Client: What does the binding site look like, and what are we starting from?

Consultant: Its most distinctive feature is a lone tryptophan in a loop, followed by a proline and two glycines. That loop leads into a strand whose side chains alternate between charged and greasy. The target is the pullulanase-specific type II secretion system component B from Klebsiella pneumoniae, and the binder is a nanobody. Every structure and every binding effect discussed here is computed; none has been measured.

Client: Here are the two sequences, each numbered straight along its chain rather than by an antibody scheme.
Target: MDSDTLPPLRYSAHVYASLPEKRSIVLNGKAWTEGDSPLPNLVVEQIQQDVTIFSFNGTTFTLAALEDWPGGKIDEEPKEE
Starting nanobody: QVQLVESGGGLVQAGGSLRLSCAASGRTDLITIMGWFRQAPGKERDIVAAISRDGSWTYYADSVKGRFTISRDNAKNTVYLQMNSLKPEDTAVYYCNAQSYDYPEGRLTISWGQGTQVTVSS

The predicted pose of the binder on its target:
Amino acid sequence: MDSDTLPPLRYSAHVYASLPEKRSIVLNGKAWTEGDSPLPNLVVEQIQQDVTIFSFNGTTFTLAALEDWPGGKIDEEPKEE
Amino acid sequence: QVQLVESGGGLVQAGGSLRLSCAASGRTDLITIMGWFRQAPGKERDIVAAISRDGSWTYYADSVKGRFTISRDNAKNTVYLQMNSLKPEDTAVYYCNAQSYDYPEGRLTISWGQGTQVTVSS
């Protein structure tokens, strides 16, 4: 149980549209839209033409459309203190 | 691991232009994406533009499409944001952002610059 680790995501479909409610992606065989949480602490923030922007534990990161996430930790720098 | 230094901010009249620069140093070989976010007083930090390491894709927020252009000079590990037709609502602190991935460690790291102020007067 490691809440800092984002499990692998197989990113198999990407549908962009000008209307946000018509945008979707498929991660691990399920469809998601903006605002959805495919996994605990993971939010689909914005689905754009060539990228999807996520947050994980409050840290914003980006995957290119159809780019799988191989698993791992997501950190934010720089950290003071 | 990655240090980002922004420059180019300032005060400009509506309709004017500014060019922001962000120089990356350190483990720049791991950077996969660089971009710009902005934060106006009392608001959340929002993405403005992003570019892949090889330049194969770019992203722009709808509010800046057609006015802002992101570009990358790979030899200098520097990204630029050309901001044209500036509006008062573009006023914000602009932050450079880098996304790095270390495959052997299985670790994605987000790095931020200290920010540069852009003020657009009407």
């Amino acid at each position: 149980m490691d809440s800092d680790t984002l499990p692998p995501l197989r990113y198999s479909a990407h549908v962009y549209a000008s209307l946000p409610e018509k945008r979707s992606i498929v991660l691990n065989g399920k469809a998601w839209t903006e605002g959805d949480s495919p996994l605990p602490n993971l939010v689909v923030e914005q689905i754009q033409q060539d990228v999807t922007i996520f947050s994980f534990n409050g840290t914003t990161f980006t995957l290119a459309a159809l780019e799988d996430w191989p698993g791992g930790k997501i950190d934010e720098e720089p950290k003071e203190e | 691991q990655v240090q980002l230094v922004e420059s180019g901010g300032g005060l400009v009249q509506a309709g004017g232009s500014l060019r922001l620069s962000c120089a990356a140093s350190g483990r720049t070989d791991l950077i996969t994406i660089m971009g710009w976010f902005r934060q106006a007083p009392g608001k959340e930090r929002d993405i403005v533009a992003a570019i892949s390491r090889d330049g194969s894709w770019t992203y722009y927020a709808d509010s800046v499409k057609g006015r802002f252009t992101i570009s990358r000079d790979n030899a200098k590990n520097t990204v630029y944001l050309q901001m044209n037709s500036l509006k008062p609502e573009d006023t914000a602190v602009y932050y450079c952002n880098a996304q790095s991935y270390d495959y052997p460690e299985g670790r994605l790291t987000i790095s931020w610059g200290q920010g540069t102020q852009v003020t657009v007067s009407s």

Consultant: In that numbering the target's tryptophan is W69, its loop runs through P70, G71 and G72, and the strand carries K73, I74, D75 and E76. The binder's third loop, CDR3, lies along this strand, while CDR2 reaches target residues such as Q46, V51 and I53. The starting nanobody is the reference until a mutant is predicted to beat it.

Client: The first change is R107N, in CDR3. The binder's R107 packs against the target's K73 and D75 and forms a salt bridge with D75. Does the change improve predicted affinity?

Consultant: No, predicted affinity drops, so the reference stays. N107 only grazes K73, and the salt bridge is gone. Elsewhere, the binder's G106 loses its backbone hydrogen bond with K73, and I110 loses its packing on F61. The likely reason is that asparagine is shorter and uncharged, so it cannot replace arginine's charge pairing with D75.

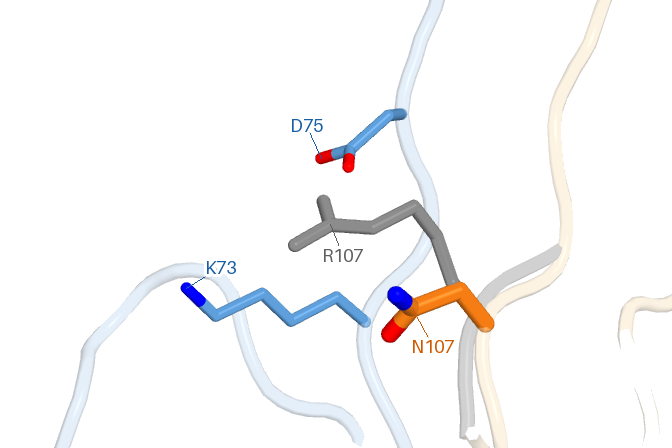
Close-up of R107N, with the old side chain in gray, the new one in orange, and the target's K73 and D75 in blue. Dashes in these pictures mark polar contacts in a single prediction; the discussion ignores those that don't recur across predictions.

Client: Next is S111Q, near the end of CDR3, where the binder's S111 has only marginal contact with the target's E77. In what direction would this move predicted binding?

Consultant: Downward, by prediction, and the reference is kept. Q111 does pack against E77, but the binder's Y59, over in CDR2, no longer packs on the target's I53. Perhaps the bulkier side chain costs more than its new contact returns.

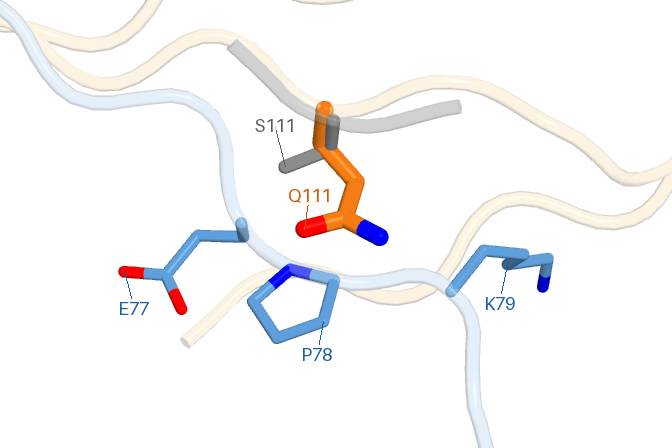
Close-up of S111Q beside the target's E77, P78 and K79.

Client: Y101M, also in CDR3, is the third mutant. The binder's Y101 packs on the target's W69 and P70, and its side chain hydrogen-bonds to the backbone of G71. Is this an upgrade?

Consultant: Yes, a predicted upgrade, and M101 joins the reference. On paper it makes fewer contacts: it packs on W69 alone, without the hydrogen bond. The contact list therefore doesn't explain the gain. One inference is that a flexible, nonpolar side chain suits the tryptophan and leaves no hydroxyl needing a partner.

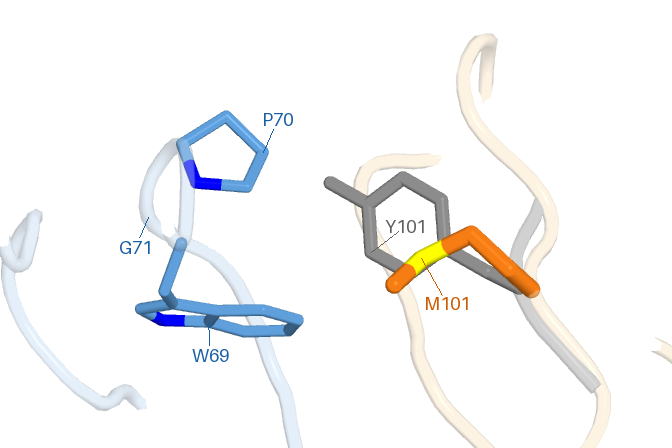
Close-up of Y101M beside the target's W69, P70 and G71.

Client: Now L108T. The binder's L108 sits mid-CDR3, packing on the target's F61, W69 and I74, while its backbone hydrogen-bonds with K73 and D75. Is the change an upgrade over the reference?

Consultant: No, it's a large predicted downgrade, and L108 stays. The model finds no reliable placement for this mutant, so there are no new contacts to read. Threonine is smaller and more polar, which probably suits a greasy patch poorly.

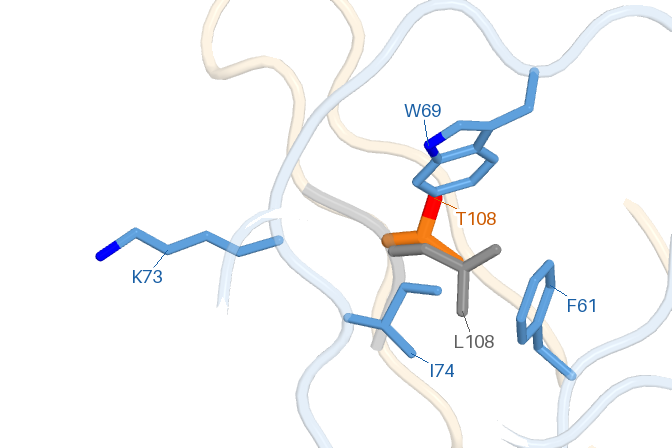
Close-up of L108T beside the target's F61, W69, K73 and I74.

Client: P104G changes a CDR3 residue with no steady contact to the target. Good or bad for predicted binding?

Consultant: Good, by prediction, and G104 is carried forward. The new glycine has no steady target contact either, so the contacts don't account for the gain. Glycine gives a loop more freedom than proline, and the effect may come through the shape of CDR3, but that is only an inference.

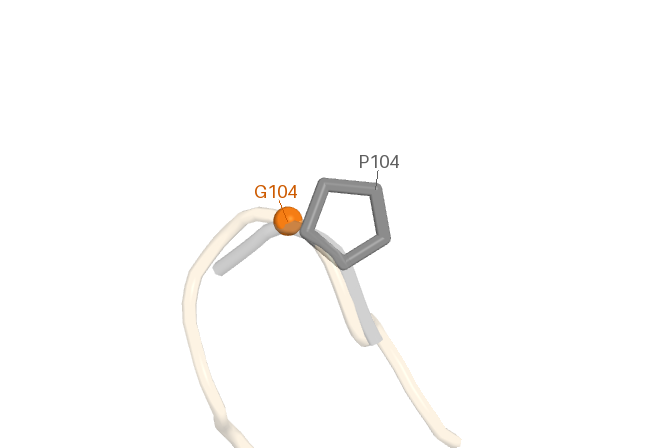
Close-up of P104G, with no target residue near enough to be drawn.

Client: How does L108I look? The old leucine still packs on the target's F61, W69 and I74 and pairs through its backbone with K73 and D75.

Consultant: Poor; predicted binding deteriorates badly, and the reference keeps L108. Yet I108 retains every one of those contacts, and the binder's Y103 even gains a hydrogen bond to the target's E67. The contacts don't explain the loss. Isoleucine is as greasy as leucine but branches closer to the backbone, so the shape of the side chain may matter here.

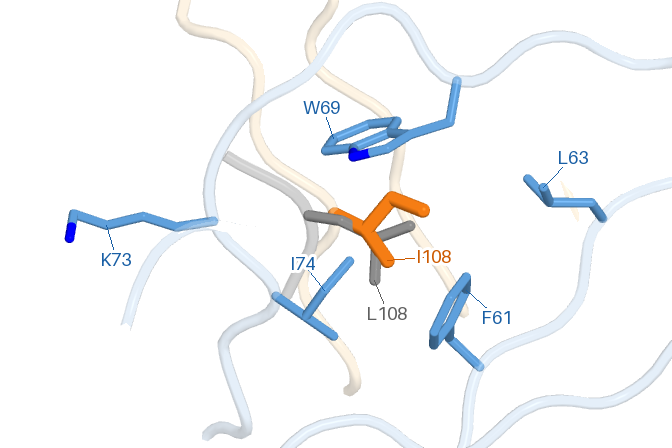
Close-up of L108I beside the target's F61, L63, W69, K73 and I74.

Client: Would L108S improve predicted affinity, given the same leucine contacts with F61, W69, I74 and the strand backbone?

Consultant: No, predicted affinity drops sharply, and the change is dropped. The modelled complex is too uncertain to assign contacts to S108. Serine is small and polar, so it likely cannot fill leucine's place against the target's greasy side chains.

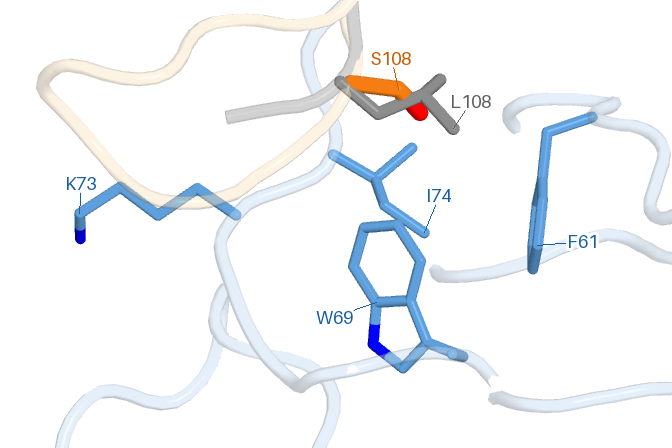
Close-up of L108S, laid onto the earlier design's pose, beside the target's F61, W69, K73 and I74.

Client: Consider I110T. The binder's I110 packs on the target's T59, F61 and E76, and its backbone hydrogen-bonds with D75 and E77. Which way does predicted binding go?

Consultant: Downward, and by a wide margin in the prediction, so I110 remains. T110 keeps the backbone bonds and the packing on F61 but loses T59 and E76. Around it, the binder's W112 loses its hydrogen bond to E76, Y59 trades its bond to Q46 for one to Q48, and F37 gains packing on T60. Threonine's smaller greasy surface is the probable weakness.

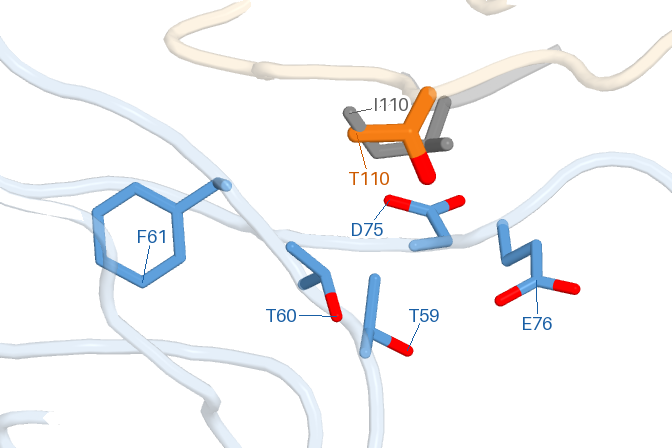
Close-up of I110T beside the target's T59, T60, F61, D75 and E76.

Client: And I110Y, at the same position with the same starting contacts: is that an upgrade?

Consultant: No, a steep predicted downgrade, and the isoleucine stays. No dependable pose emerges, so the fate of the old contacts is unknown. Tyrosine is much larger and carries a hydroxyl, and the space beside the target's F61 may not accommodate it.

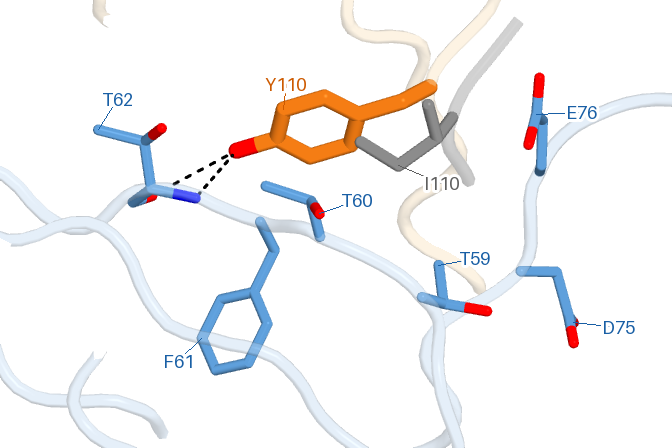
Close-up of I110Y beside the target's T59, T60, F61, T62, D75 and E76.

Client: G106L puts a side chain on a CDR3 residue that so far offers only a backbone hydrogen bond with the target's K73. Is it an upgrade over the reference?

Consultant: Yes, it's a predicted upgrade, and L106 enters the reference. The leucine keeps the backbone bond and packs on the target's P70 and G71. Nearby, the binder's F37 now packs on T60, and R45 packs on K79 despite their like charges. The added greasy surface against the loop is a plausible source of the gain.

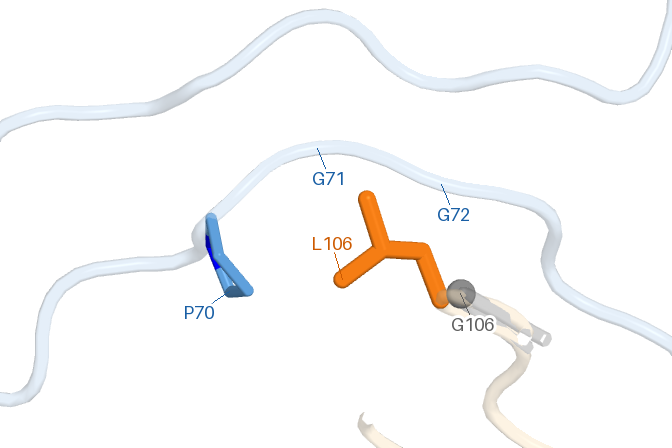
Close-up of G106L beside the target's P70, G71 and G72.

Client: With L106 in place, try R107N on the new reference. The arginine packs on the target's K73 and D75 and keeps its salt bridge with D75, though K73 is a like charge close by. Good or bad for predicted binding?

Consultant: Bad, and by a large predicted margin; R107 stays. N107 makes a hydrogen bond to D75 but loses the packing on both residues, and the binder's Y95 no longer packs on K79. One hydrogen bond from a short, neutral side chain seems a poor substitute for arginine's reach and charge.

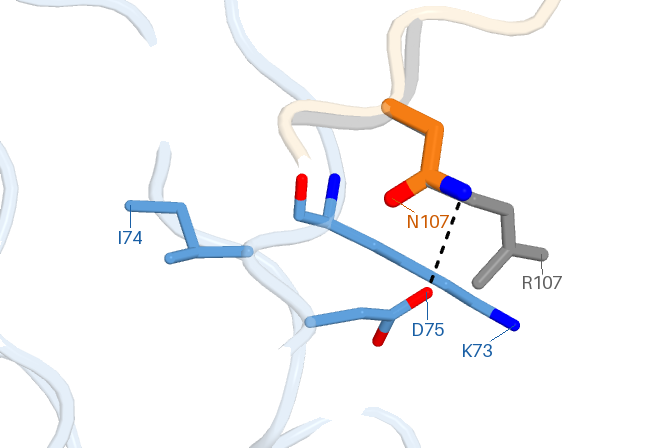
Close-up of R107N in the updated reference, beside the target's K73, I74 and D75.

Client: How does R107G look, starting from those same arginine contacts?

Consultant: Poor; predicted binding deteriorates greatly, and the change is not kept. The model gives no trustworthy arrangement to read contacts from. Glycine has no side chain with which to pack on K73 or pair with D75, which likely accounts for much of the loss.

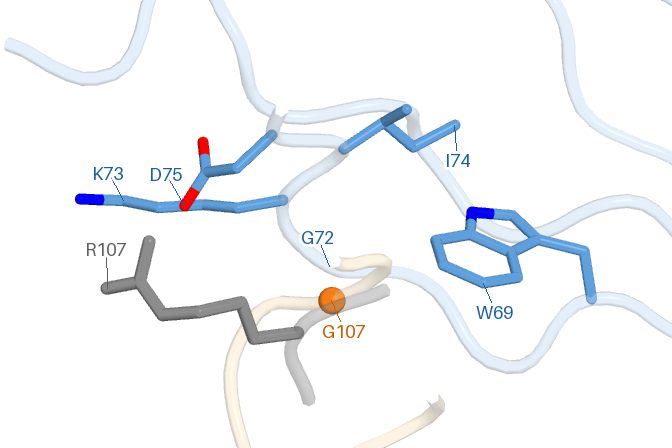
Close-up of R107G, laid onto the earlier design's pose, beside the target's W69, G72, K73, I74 and D75.

Client: Does L106V improve predicted affinity? The reference leucine packs on the target's P70 and G71 and holds a backbone hydrogen bond with K73.

Consultant: No, predicted affinity falls a long way, and L106 is retained. V106 keeps those contacts and adds G72, so its own contacts don't explain the result. Elsewhere, the binder's Y95 loses K79 and Y103 loses P70. Valine is shorter than leucine, and that difference in shape may disturb the neighbours.

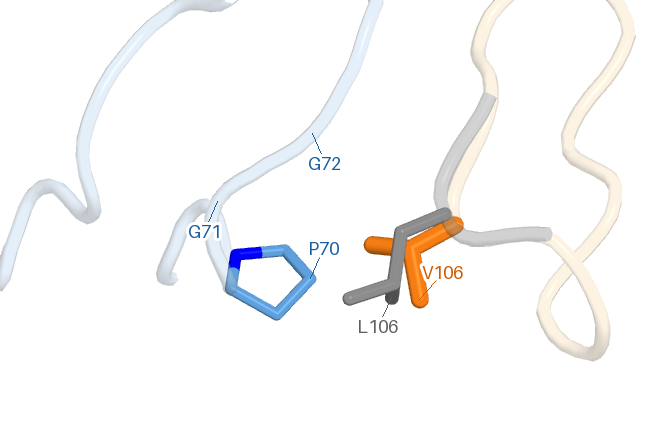
Close-up of L106V beside the target's P70, G71 and G72.

Client: Away from CDR3, I33T changes a CDR1 residue that packs on the target's T62. In what direction does predicted binding move?

Consultant: No direction; it stays put in the prediction, and the reference is unchanged. T33 makes only a faint contact with T62, while the binder's Q99 gains a hydrogen bond to that same residue. The gain may offset the loss, T62 being partly polar itself.

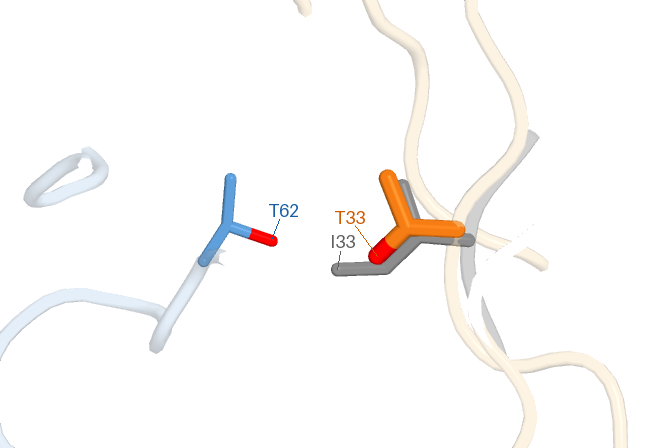
Close-up of I33T beside the target's T62.

Client: Is R107H an upgrade? The arginine it replaces packs on the target's K73 and D75 and has the salt bridge with D75.

Consultant: No, more of a sidegrade by prediction, so the reference keeps R107. H107 still packs on both residues and hydrogen-bonds to D75. The binder's V2 gains a backbone hydrogen bond to E77, while Y95 loses K79 and W112 loses its packing on E76. Histidine is probably large and polar enough to do much of arginine's work.

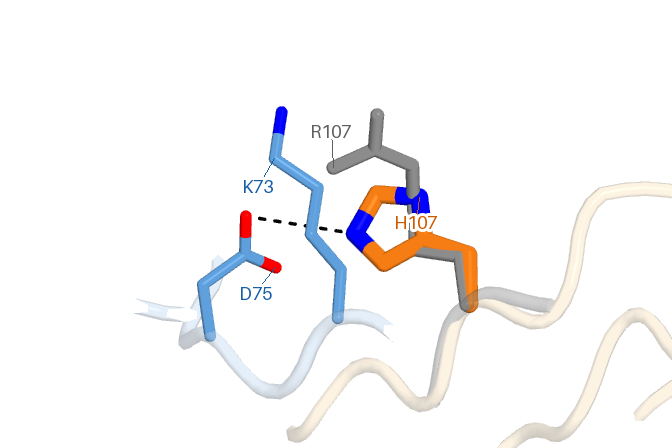
Close-up of R107H beside the target's K73 and D75.

Client: L108R replaces the leucine that packs on the target's F61, W69 and I74 with a long, charged side chain. Is it an upgrade over the reference?

Consultant: No, it's a severe predicted downgrade, and L108 remains. Its contacts cannot be read with any confidence. A positive charge is likely unwelcome among those greasy side chains, with the target's own K73 close by.

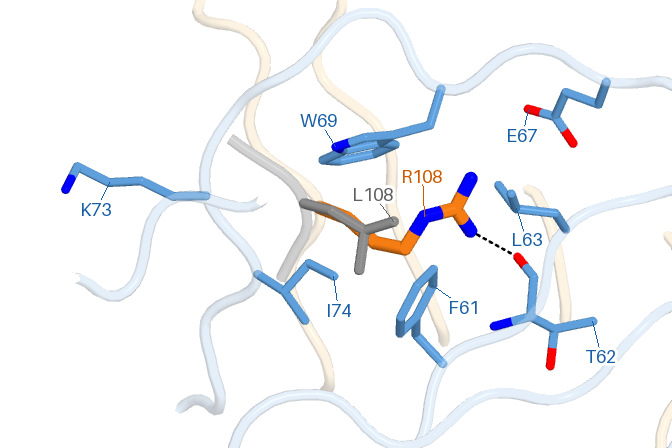
Close-up of L108R beside the target's F61, T62, L63, E67, W69, K73 and I74.

Client: Good or bad for predicted binding: L108G, which removes that leucine side chain altogether?

Consultant: Bad, again by a large predicted margin, and the reference stands. The interface is not resolved well enough to list contacts. Without a side chain, glycine cannot pack on F61, W69 or I74, the likeliest reason for the loss.

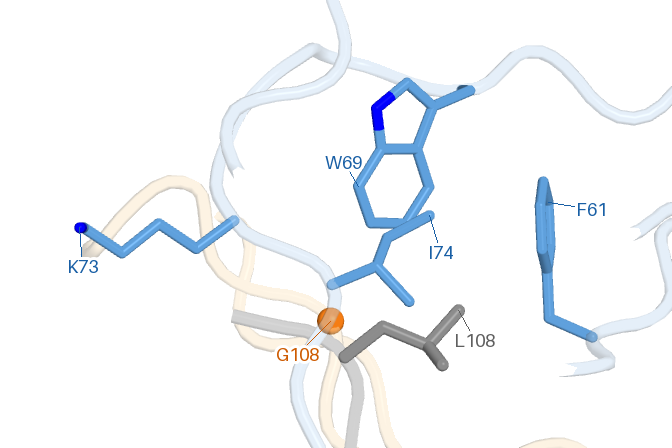
Close-up of L108G beside the target's F61, W69, K73 and I74.

Client: Which design is the best at the end?

Consultant: The starting nanobody with Y101M+P104G+G106L, predicted to bind far better than the start. Each change was judged alone on the reference of its moment, so each has its own predicted gain.
Final nanobody: QVQLVESGGGLVQAGGSLRLSCAASGRTDLITIMGWFRQAPGKERDIVAAISRDGSWTYYADSVKGRFTISRDNAKNTVYLQMNSLKPEDTAVYYCNAQSMDYGELRLTISWGQGTQVTVSS

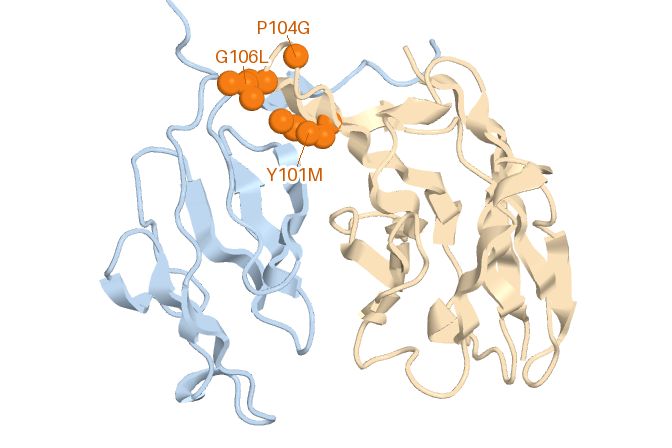
The whole final complex, with the target in pale blue, the binder in pale orange, and the side chains of Y101M, P104G and G106L as orange spheres.

Client: So what does this target want from a binder?

Consultant: The predictions favor a CDR3 that runs along the target's K73 to E77 stretch, pairing through its backbone and placing greasy side chains where the target is greasy. Position 108 is the strictest: leucine against F61, W69 and I74, with threonine, serine, glycine, arginine and even isoleucine all predicted far worse. Position 110 favors isoleucine beside T59 and F61, over both threonine and tyrosine. Intact contacts are no guarantee, as L108I shows.

At 107, the predictions favor a side chain that both packs on K73 and D75 and bonds to D75. Arginine and histidine do so about equally well; asparagine and glycine fall short. At 106, leucine against P70 and G71 is favored over glycine and valine. At 101, methionine on W69 is favored over tyrosine, though why is uncertain. Glycine is favored over proline at 104, with no contact to explain it. Position 33 tolerates isoleucine or threonine, and 111 favors serine over glutamine.

What to avoid, then, is polarity, charge or missing bulk at 108, a short side chain at 107, and the assumption that an extra contact must mean stronger predicted binding.